Substitutions in a nanobody against a DUF1311 domain-containing protein

Target, a DUF1311 domain-containing protein from Pseudomonadota: MRHGFLCAVATLPWLVSPAAAQSIPRYEVTAYCQQVADVSGGSSMIYNGCMKMEQEAYDTLKTSWPGIPSRMRTYCDDVGKVSGGSYSILKGCLDMESDAAANKQEFKY

Starting nanobody (the binder), numbered sequentially along its chain: QVQLVESGGGLVQVGGSLRLSCVVSGSIFGFYSVGWYRQAPGKRREMVADIFPNGATLYAGSVKGRFTISRDNAKKTSYLQMNNVKPEDTGVYYCRLWNWDTYWGQGTQVTVSS

Predicted complex (target, then binder):
Amino acid sequence: MRHGFLCAVATLPWLVSPAAAQSIPRYEVTAYCQQVADVSGGSSMIYNGCMKMEQEAYDTLKTSWPGIPSRMRTYCDDVGKVSGGSYSILKGCLDMESDAAANKQEFKY
Amino acid sequence: QVQLVESGGGLVQVGGSLRLSCVVSGSIFGFYSVGWYRQAPGKRREMVADIFPNGATLYAGSVKGRFTISRDNAKKTSYLQMNNVKPEDTGVYYCRLWNWDTYWGQGTQVTVSS
């Protein structure tokens, strides 16, 4: 009786498809930069500098995001989320993954 | 100009402890993540731990519960406290400062002896 039931659950892919997840993730940037400022003594200059870096990273990534391989997007989104939601960290992760992909290690006997 | 200098490496017995330091020159420290990486002979450089500008941390599974990463923004320094070390922790440990750009230190050797 249970073998036929899994087919009905397959309708979920159209709602949560990888294509729908191709939008750049939405991070709470103001909360992140407030935390960065708080760790550094609560400075408004640190907060503003953080916000500028986040805006620049977001603007860069929003145009390039659809072209980034899905595996990289998922991996680096996880890293960005662990950091508290930073586009600068997301961009740094993606840049490193791109460099690694372009310089694949070869095995030699 | 950004320079990273690791220190605190050396010989440590299995089960022992060691504290690595990474001192960073430059005003950008507070905006950047600090990562510790290691490379054993014949192996690829691998992530050990990261600490982000807001203080959040990430650890490799192999060191979680044994190593602790921290940062002192006033001293522009990151620390890696290595407890209960194992032979597989042997390698050159590199400090990485990263966000927009990436900077690497020269590395410090850690050797775990039985």
């Amino acid at each position: 009786m249970r073998h036929g039931f899994l087919c009905a659950v397959a309708t979920l892919p159209w709602l949560v498809s990888p294509a729908a997840a191709q939008s750049i993730p939405r991070y709470e940037v103001t909360a992140y930069c407030q935390q960065v400022a708080d760790v550094s003594g609560g400075s408004s200059m640190i907060y503003n500098g953080c916000m500028k870096m986040e805006q620049e990273a977001y603007d860069t990534l929003k145009t390039s995001w659809p072209g980034i391989p899905s595996r990289m997007r998922t991996y680096c989104d996880d890293v960005g989320k662990v950091s508290g939601g930073s586009y600068s960290i997301l961009k740094g992760c993606l840049d490193m993954e791109s460099d690694a992909a372009a310089n694949k290690q070869e095995f030699k006997y | 100009q950004v320079q990273l200098v690791e220190s605190g490496g050396g010989l440590v017995q299995v089960g022992g402890s060691l504290r690595l330091s990474c001192v960073v020159s430059g005003s950008i420290f507070g905006f950047y993540s600090v990562g510790w990486y290691r490379q054993a002979p014949g192996k690829r450089r691998e992530m050990v731990a990261d600490i982000f500008p807001n203080g959040a941390t990430l650890y490799a599974g192999s060191v979680k519960g044994r190593f602790t990463i921290s940062r002192d923004n006033a001293k522009k320094t990151s620390y890696l406290q290595m407890n209960n070390v194992k032979p597989e922790d042997t390698g050159v440990y590199y400090c990485r400062l990263w966000n927009w750009d990436t900077y690497w230190g020269q590395g410090t050797q850690v050797t775990v002896s039985s």

All structures and binding outcomes here come from computational prediction, not from measurement.

1. If the p.Ala56Tyr mutant were made, would it lose grip on the target? Prediction: yes, its grip would loosen. In the parent (the best design so far, here the starting one), CDR2 residue Ala56 rests against target Ser83. The mutant cannot be placed reliably, so a poorly fitting rigid ring is only a guess.

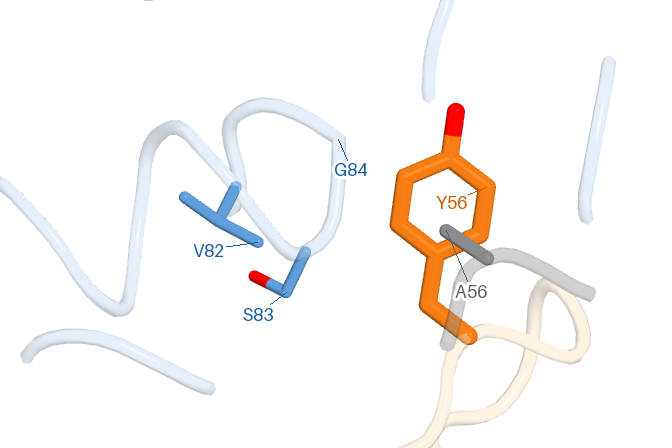
Binder p.Ala56Tyr beside target Val82, Ser83 and Gly84, with the old side chain gray, the new one orange and target residues blue. Each close-up shows one of several predicted models, with close polar atoms joined by dashes; some don't hold up in repeat predictions, and the text doesn't count them.

2. Would you rate p.Arg96Ser as positive, negative or null for affinity? Prediction: null, most likely. Shortening this CDR3 side chain ends its contact with target Met96. Binder Tyr37 also leaves that methionine, but binder Trp98 reaches it, perhaps compensating. The parent stays.

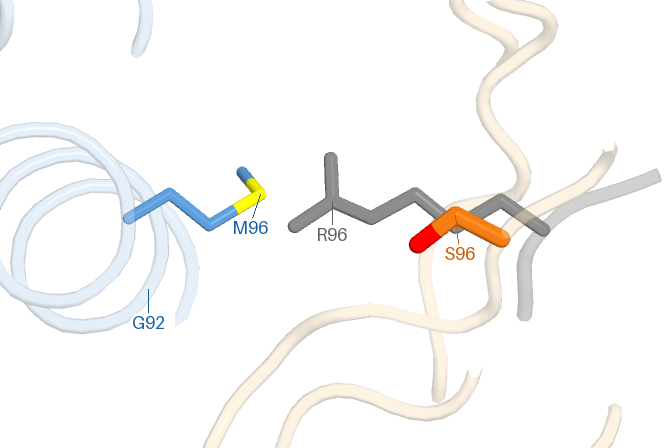
Binder p.Arg96Ser near target Gly92 and Met96.

3. Could you assess whether p.Pro53Thr makes a better or a worse binder? Prediction: a much worse binder. CDR2 residue Pro53 lies against target Val36, and the mutant has no trustworthy placement. Proline may both shape the loop and offer the valine a nonpolar surface.

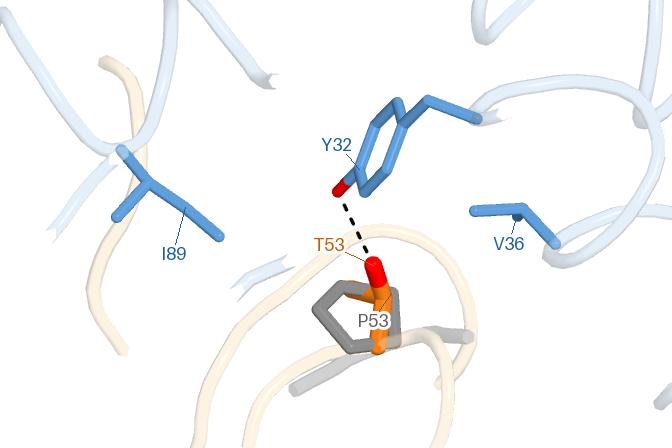
Binder p.Pro53Thr near target Tyr32, Val36 and Ile89.

4. Would p.Ser33Glu cost the binder its grip? Prediction: yes, its grip would loosen greatly. Ser33, in CDR1, only grazes target Ile89. The mutant's binding position is uncertain, but a longer, charged side chain plausibly suits this hydrophobic neighbor poorly.

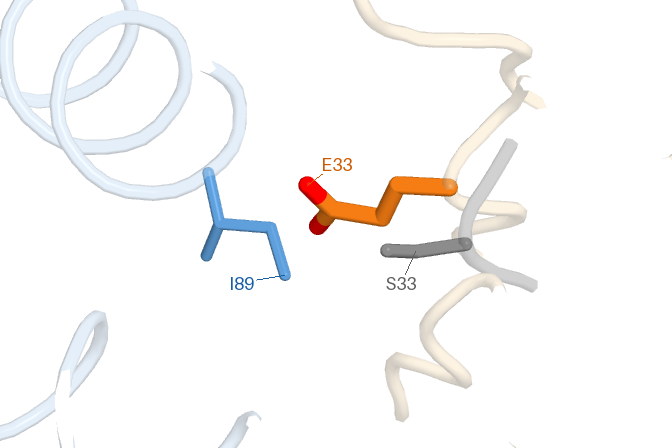
Binder p.Ser33Glu beside target Ile89.

5. Is p.Phe31Leu positive, negative or null for affinity? Prediction: positive, most likely. Both CDR1 side chains cover target Ile46, Gly49, Cys50 and Met53, so the contacts do not explain the gain. A smaller aliphatic group may fit this nonpolar helical surface more comfortably. This mutant becomes the parent.

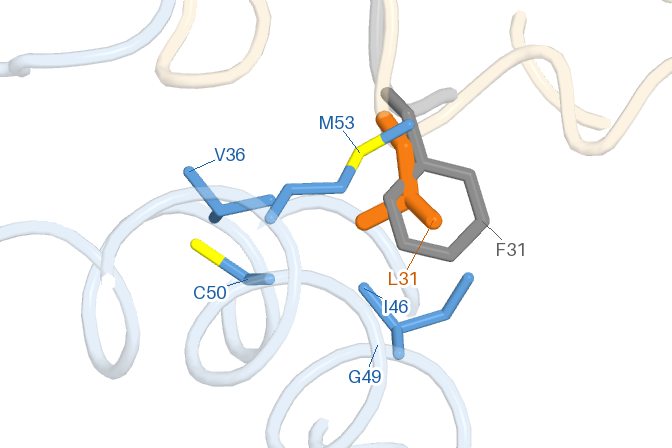
Binder p.Phe31Leu against target Ile46, Gly49, Cys50 and Met53.

6. Does p.Phe52Trp turn this into a better or a worse binder? Prediction: a worse binder. In CDR2, tryptophan keeps phenylalanine's contacts with target Ser83 and Ile89 but loses target Val82. Binder Leu58 also leaves that valine, and binder Tyr37 leaves target Met96, suggesting that the larger ring unsettles the surrounding fit. The parent stays.

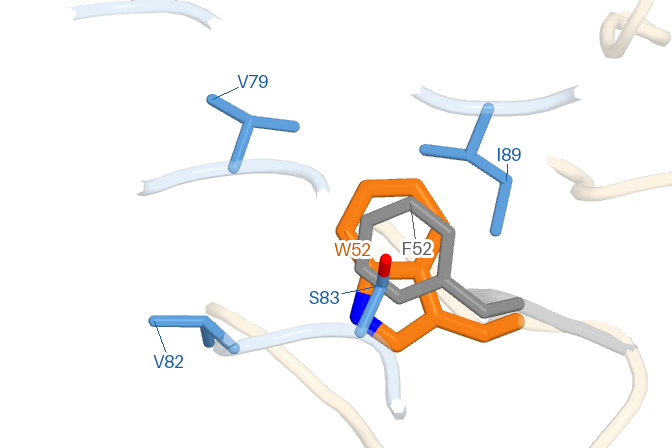
Binder p.Phe52Trp among target Val79, Val82, Ser83 and Ile89.

7. If p.Ile28Leu were introduced, would the binder lose grip? Prediction: no, its grip stays about the same. CDR1 residue Ile28 brushes target Ile46, and leucine brushes both that and target Met45. Such light contact probably does little to distinguish two similar side chains. Ile28 is kept.

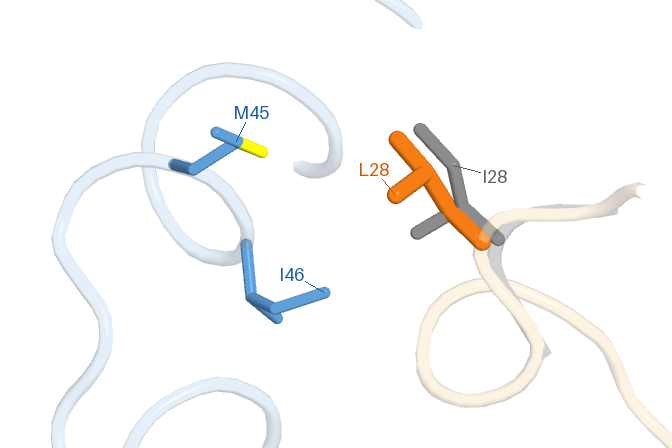
Binder p.Ile28Leu near target Met45 and Ile46.

8. How would you rate p.Leu31Phe + p.Pro53Asn + p.Arg96Lys for affinity? Prediction: strongly negative, most likely. The original residues meet the target's Ile46–Met53 patch, Val36 and Met96, respectively, while the mutant finds no dependable placement. Losing Leu31 and Pro53 fits the earlier single substitutions, but the blame cannot be divided. The parent stays.

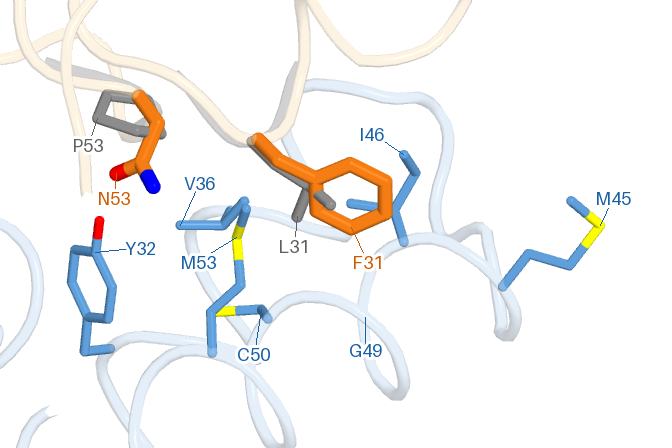
Binder p.Leu31Phe and p.Pro53Asn, overlaid on the parent's pose, near target Val36, Ile46, Cys50 and Met53.

9. Could you judge whether p.Ser33Ala + p.Asn54Pro + p.Ala56Arg makes a better or a worse binder? Prediction: a better binder. Ala33 still grazes target Ile89. In CDR2, Pro54 keeps contact with target Tyr32 and Val36 but gives up asparagine's hydrogen bonds to target Gln35 and the Ser83 backbone. Arg56 adds target Gly84 to its Ser83 contact, and binder Phe52 shifts from target Val82 to Val79. A stiffer loop might outweigh the lost bonds, though no substitution is isolated here. All three enter the new parent.

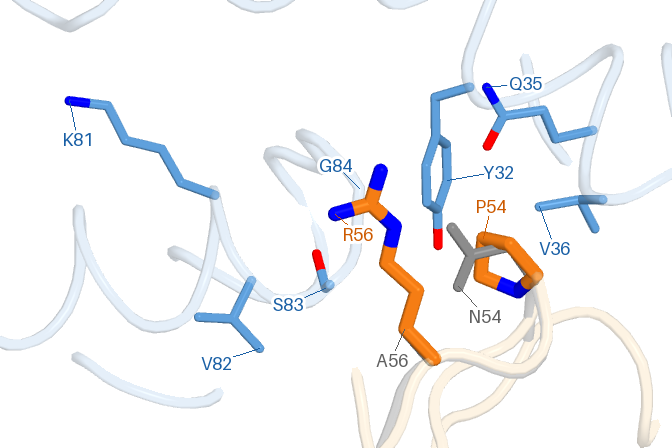
Binder p.Asn54Pro and p.Ala56Arg near target Tyr32, Gln35, Val36, Ser83 and Gly84.

10. Would the p.Ile28Leu + p.Trp98Tyr + p.Trp100Arg mutant lose grip? Prediction: yes, its grip would loosen. Leu28 makes no lasting contact. In CDR3, Tyr98 retains target Ile89 but loses Gly92. Arg100 trades tryptophan's spread over target Glu56, Ala57, Thr60 and Lys91 for contact with target Met53 and a salt bridge to Glu56. A new charge pair evidently does not guarantee a gain, though the cause of the loss is unresolved. The parent stays.

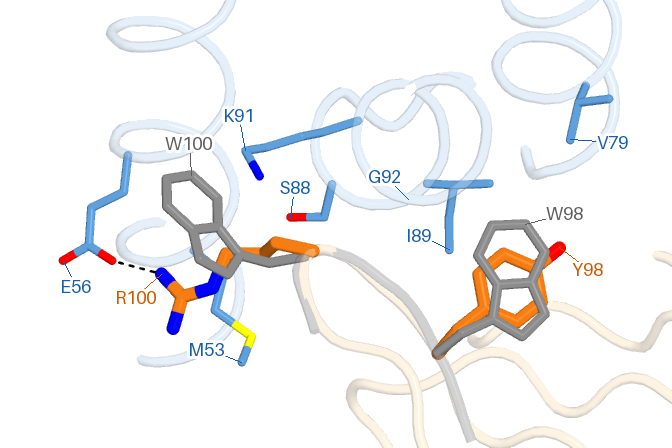
Binder p.Trp98Tyr and p.Trp100Arg near target Met53, Glu56, Ile89 and Gly92.

11. Would you call p.Leu31Phe + p.Arg56Glu + p.Trp98Tyr positive, negative or null for affinity? Prediction: strongly negative, most likely. Phe31 adds target Ile46 to leucine's current contacts, and Tyr98 keeps target Ile89 and Gly92. Binder Glu56 leaves target Ser83 and Gly84 and only skims Val82, while binder Asn73 loses a hydrogen bond to target Ser40. Undoing the favorable Leu31 probably contributes, but the contacts hardly explain so large a drop. The parent stays.

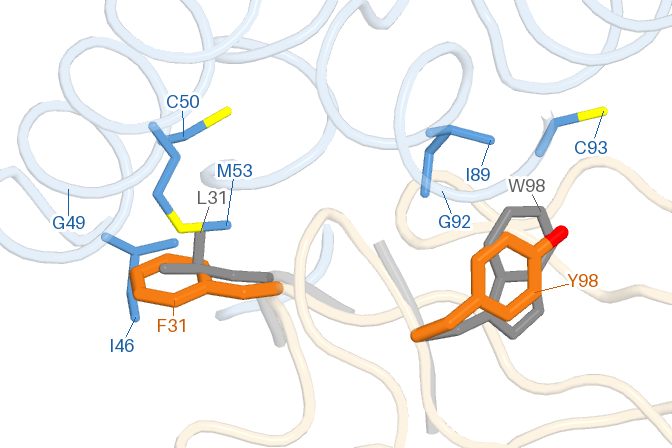
Binder p.Leu31Phe and p.Trp98Tyr near target Ile46, Met53, Ile89 and Gly92.

12. Does p.Phe52Tyr + p.Arg96Tyr + p.Trp100Tyr give a better or a worse binder? Prediction: a much worse binder. Tyr52 exchanges target Val79 for Val82. Tyr96 still touches target Met96 and binder Trp98 joins it, but framework residues Tyr37 and Trp104 lose that contact. Tyr100 hydrogen-bonds to target Thr60, while its backbone bond to target Ser88 disappears. Any of these shifts could matter. The parent stays.

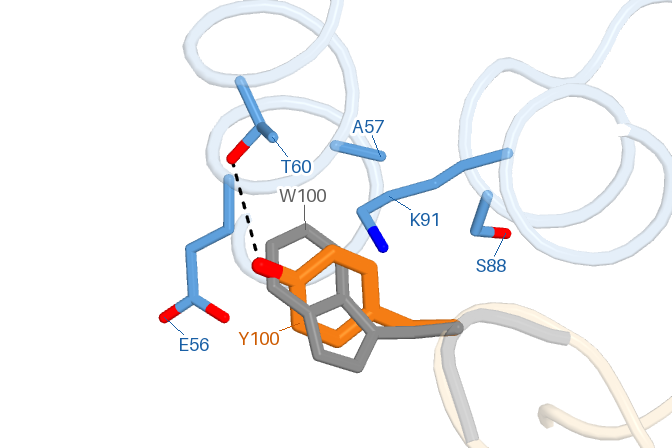
Binder p.Trp100Tyr near target Ala57, Thr60, Ser88 and Lys91.

13. If the p.Asn99Leu mutant were made, would it lose grip? Prediction: yes, its grip would loosen greatly. This CDR3 position keeps target Met53 and Ser88 and gains Ile89, but its backbone hydrogen bond to target Gly92 is lost, as is the bond from binder Asn73 to target Ser40. Asparagine may support a loop shape that extra hydrophobic contact cannot replace. It is kept.

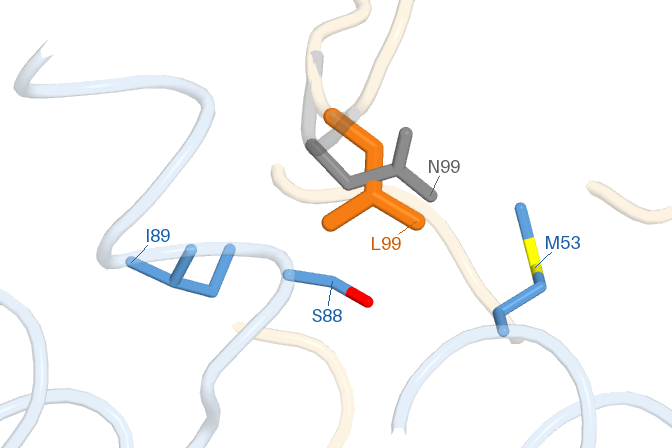
Binder p.Asn99Leu beside target Met53, Ser88 and Ile89.

14. Is p.Arg56Ala positive, negative or null for affinity? Prediction: null, most likely. Alanine gives up target Ser83 and Gly84 for a faint touch on Val82, and binder Asn73 again loses its bond to target Ser40. These contacts seem dispensable, suggesting that mutant 9 owed its gain to Ala33, Pro54 or both. The parent keeps Arg56.

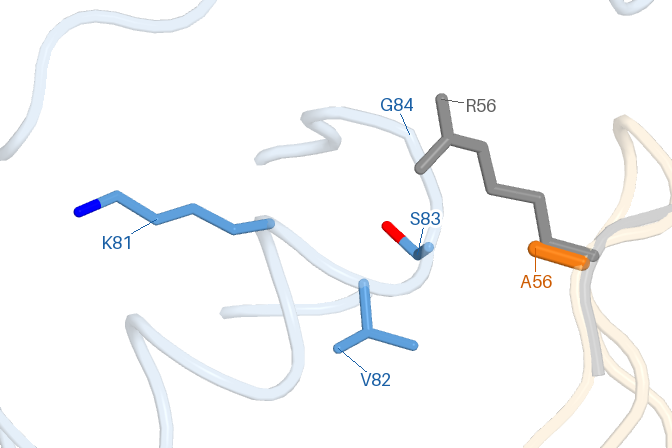
Binder p.Arg56Ala near target Val82, Ser83 and Gly84.

15. Could you assess whether p.Trp100Ser makes a better or a worse binder? Prediction: a better binder. Serine sheds tryptophan's contacts with target Glu56, Ala57, Thr60 and Lys91 but preserves the backbone hydrogen bond to target Ser88. Binder Asn73's bond to target Ser40 also goes. The contacts alone do not explain the gain; perhaps a small polar residue lets CDR3 settle more easily against this partly charged surface. This mutant becomes the parent.

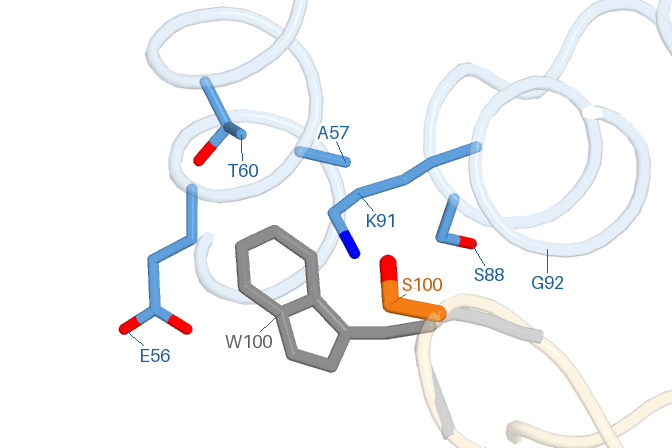
Binder p.Trp100Ser near target Glu56, Ala57, Thr60, Ser88 and Lys91.

16. Would p.Gly30Ala + p.Phe52His + p.Arg56Lys weaken the binder's grip? Prediction: yes, its grip would loosen. CDR1 position 30 moves from grazing target Val36 to resting on Ile46. His52 hydrogen-bonds to target Ser83 and touches Val82 but abandons Val79 and Ile89. Lys56 moves from target Ser83 and Gly84 to Val82. Despite added contacts elsewhere, lost hydrophobic cover at position 52 is a plausible, unisolated cause. The parent stays.

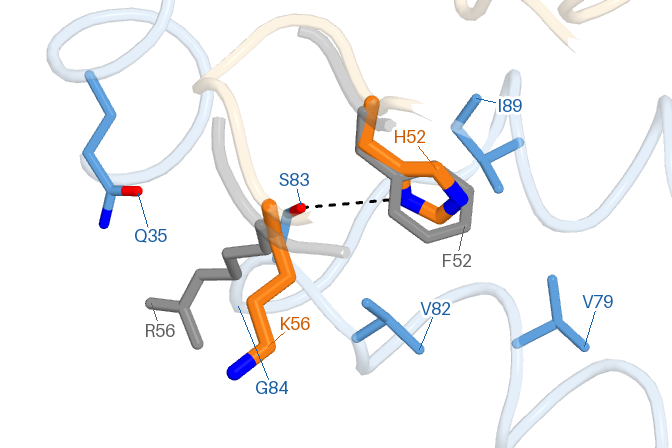
Binder p.Phe52His and p.Arg56Lys near target Val79, Val82, Ser83, Gly84 and Ile89.

17. Would you rate p.Arg96Asn as positive, negative or null for affinity? Prediction: negative, most likely. Arginine now only skims target Gly92 and Met96, and asparagine holds neither. Binder Trp98 gains target Met96, but binder Tyr37 and Trp104 both lose it. Serine was tolerated in an earlier parent, so the cost may lie in this rearrangement rather than in losing arginine itself. The parent stays.

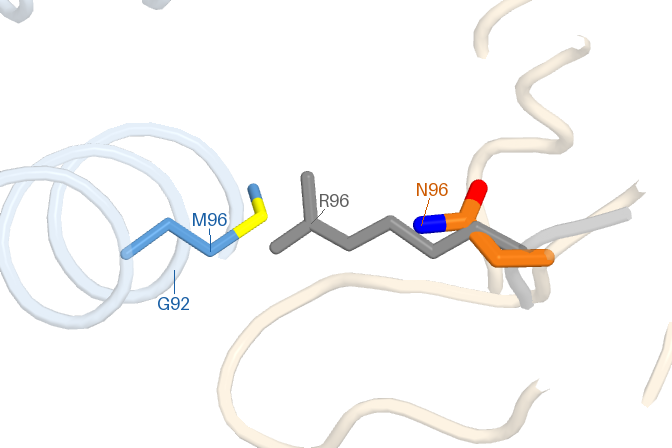
Binder p.Arg96Asn near target Gly92 and Met96.

The best design overall is mutant 15, carrying p.Phe31Leu + p.Ser33Ala + p.Asn54Pro + p.Ala56Arg + p.Trp100Ser. It is predicted to bind far better than the starting nanobody, with a confidently modelled interface.

Final sequence: QVQLVESGGGLVQVGGSLRLSCVVSGSIFGLYAVGWYRQAPGKRREMVADIFPPGRTLYAGSVKGRFTISRDNAKKTSYLQMNNVKPEDTGVYYCRLWNSDTYWGQGTQVTVSS

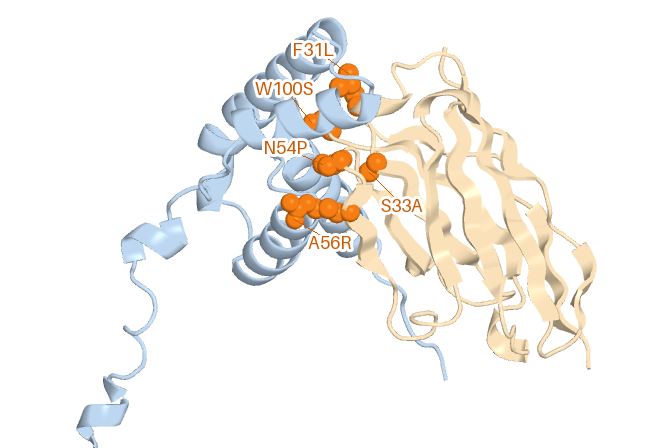
The whole final complex, with the target pale blue, the binder pale orange and side chains that differ from the start as orange spheres.

Against this target, the predictions favor well-fitted nonpolar side chains on its helices. Binder position 31 prefers leucine to phenylalanine over target Gly49, Cys50 and Met53. Position 52 does best with phenylalanine against target Val79, Ser83 and Ile89. Pro53 meets target Val36 and appears essential, while Pro54 beside it and a small residue at 33 are favored together. Position 56 accepts arginine or alanine.

In CDR3, the predictions favor Asn99 and a small Ser100 at target Ser88, with backbone hydrogen bonding preserved. Trp98 covers target Ile89 and Gly92, although its replacement is never tested alone. Framework residues Tyr37 and Trp104 hold target Met96, with Arg96 nearby.

The predictions argue against glutamate at binder position 33, tryptophan at 52, replacing Pro53, tyrosine at 56, asparagine at 96 and leucine at 99. They also caution against adding contacts for their own sake, since this target appears to reward fit more than bulk.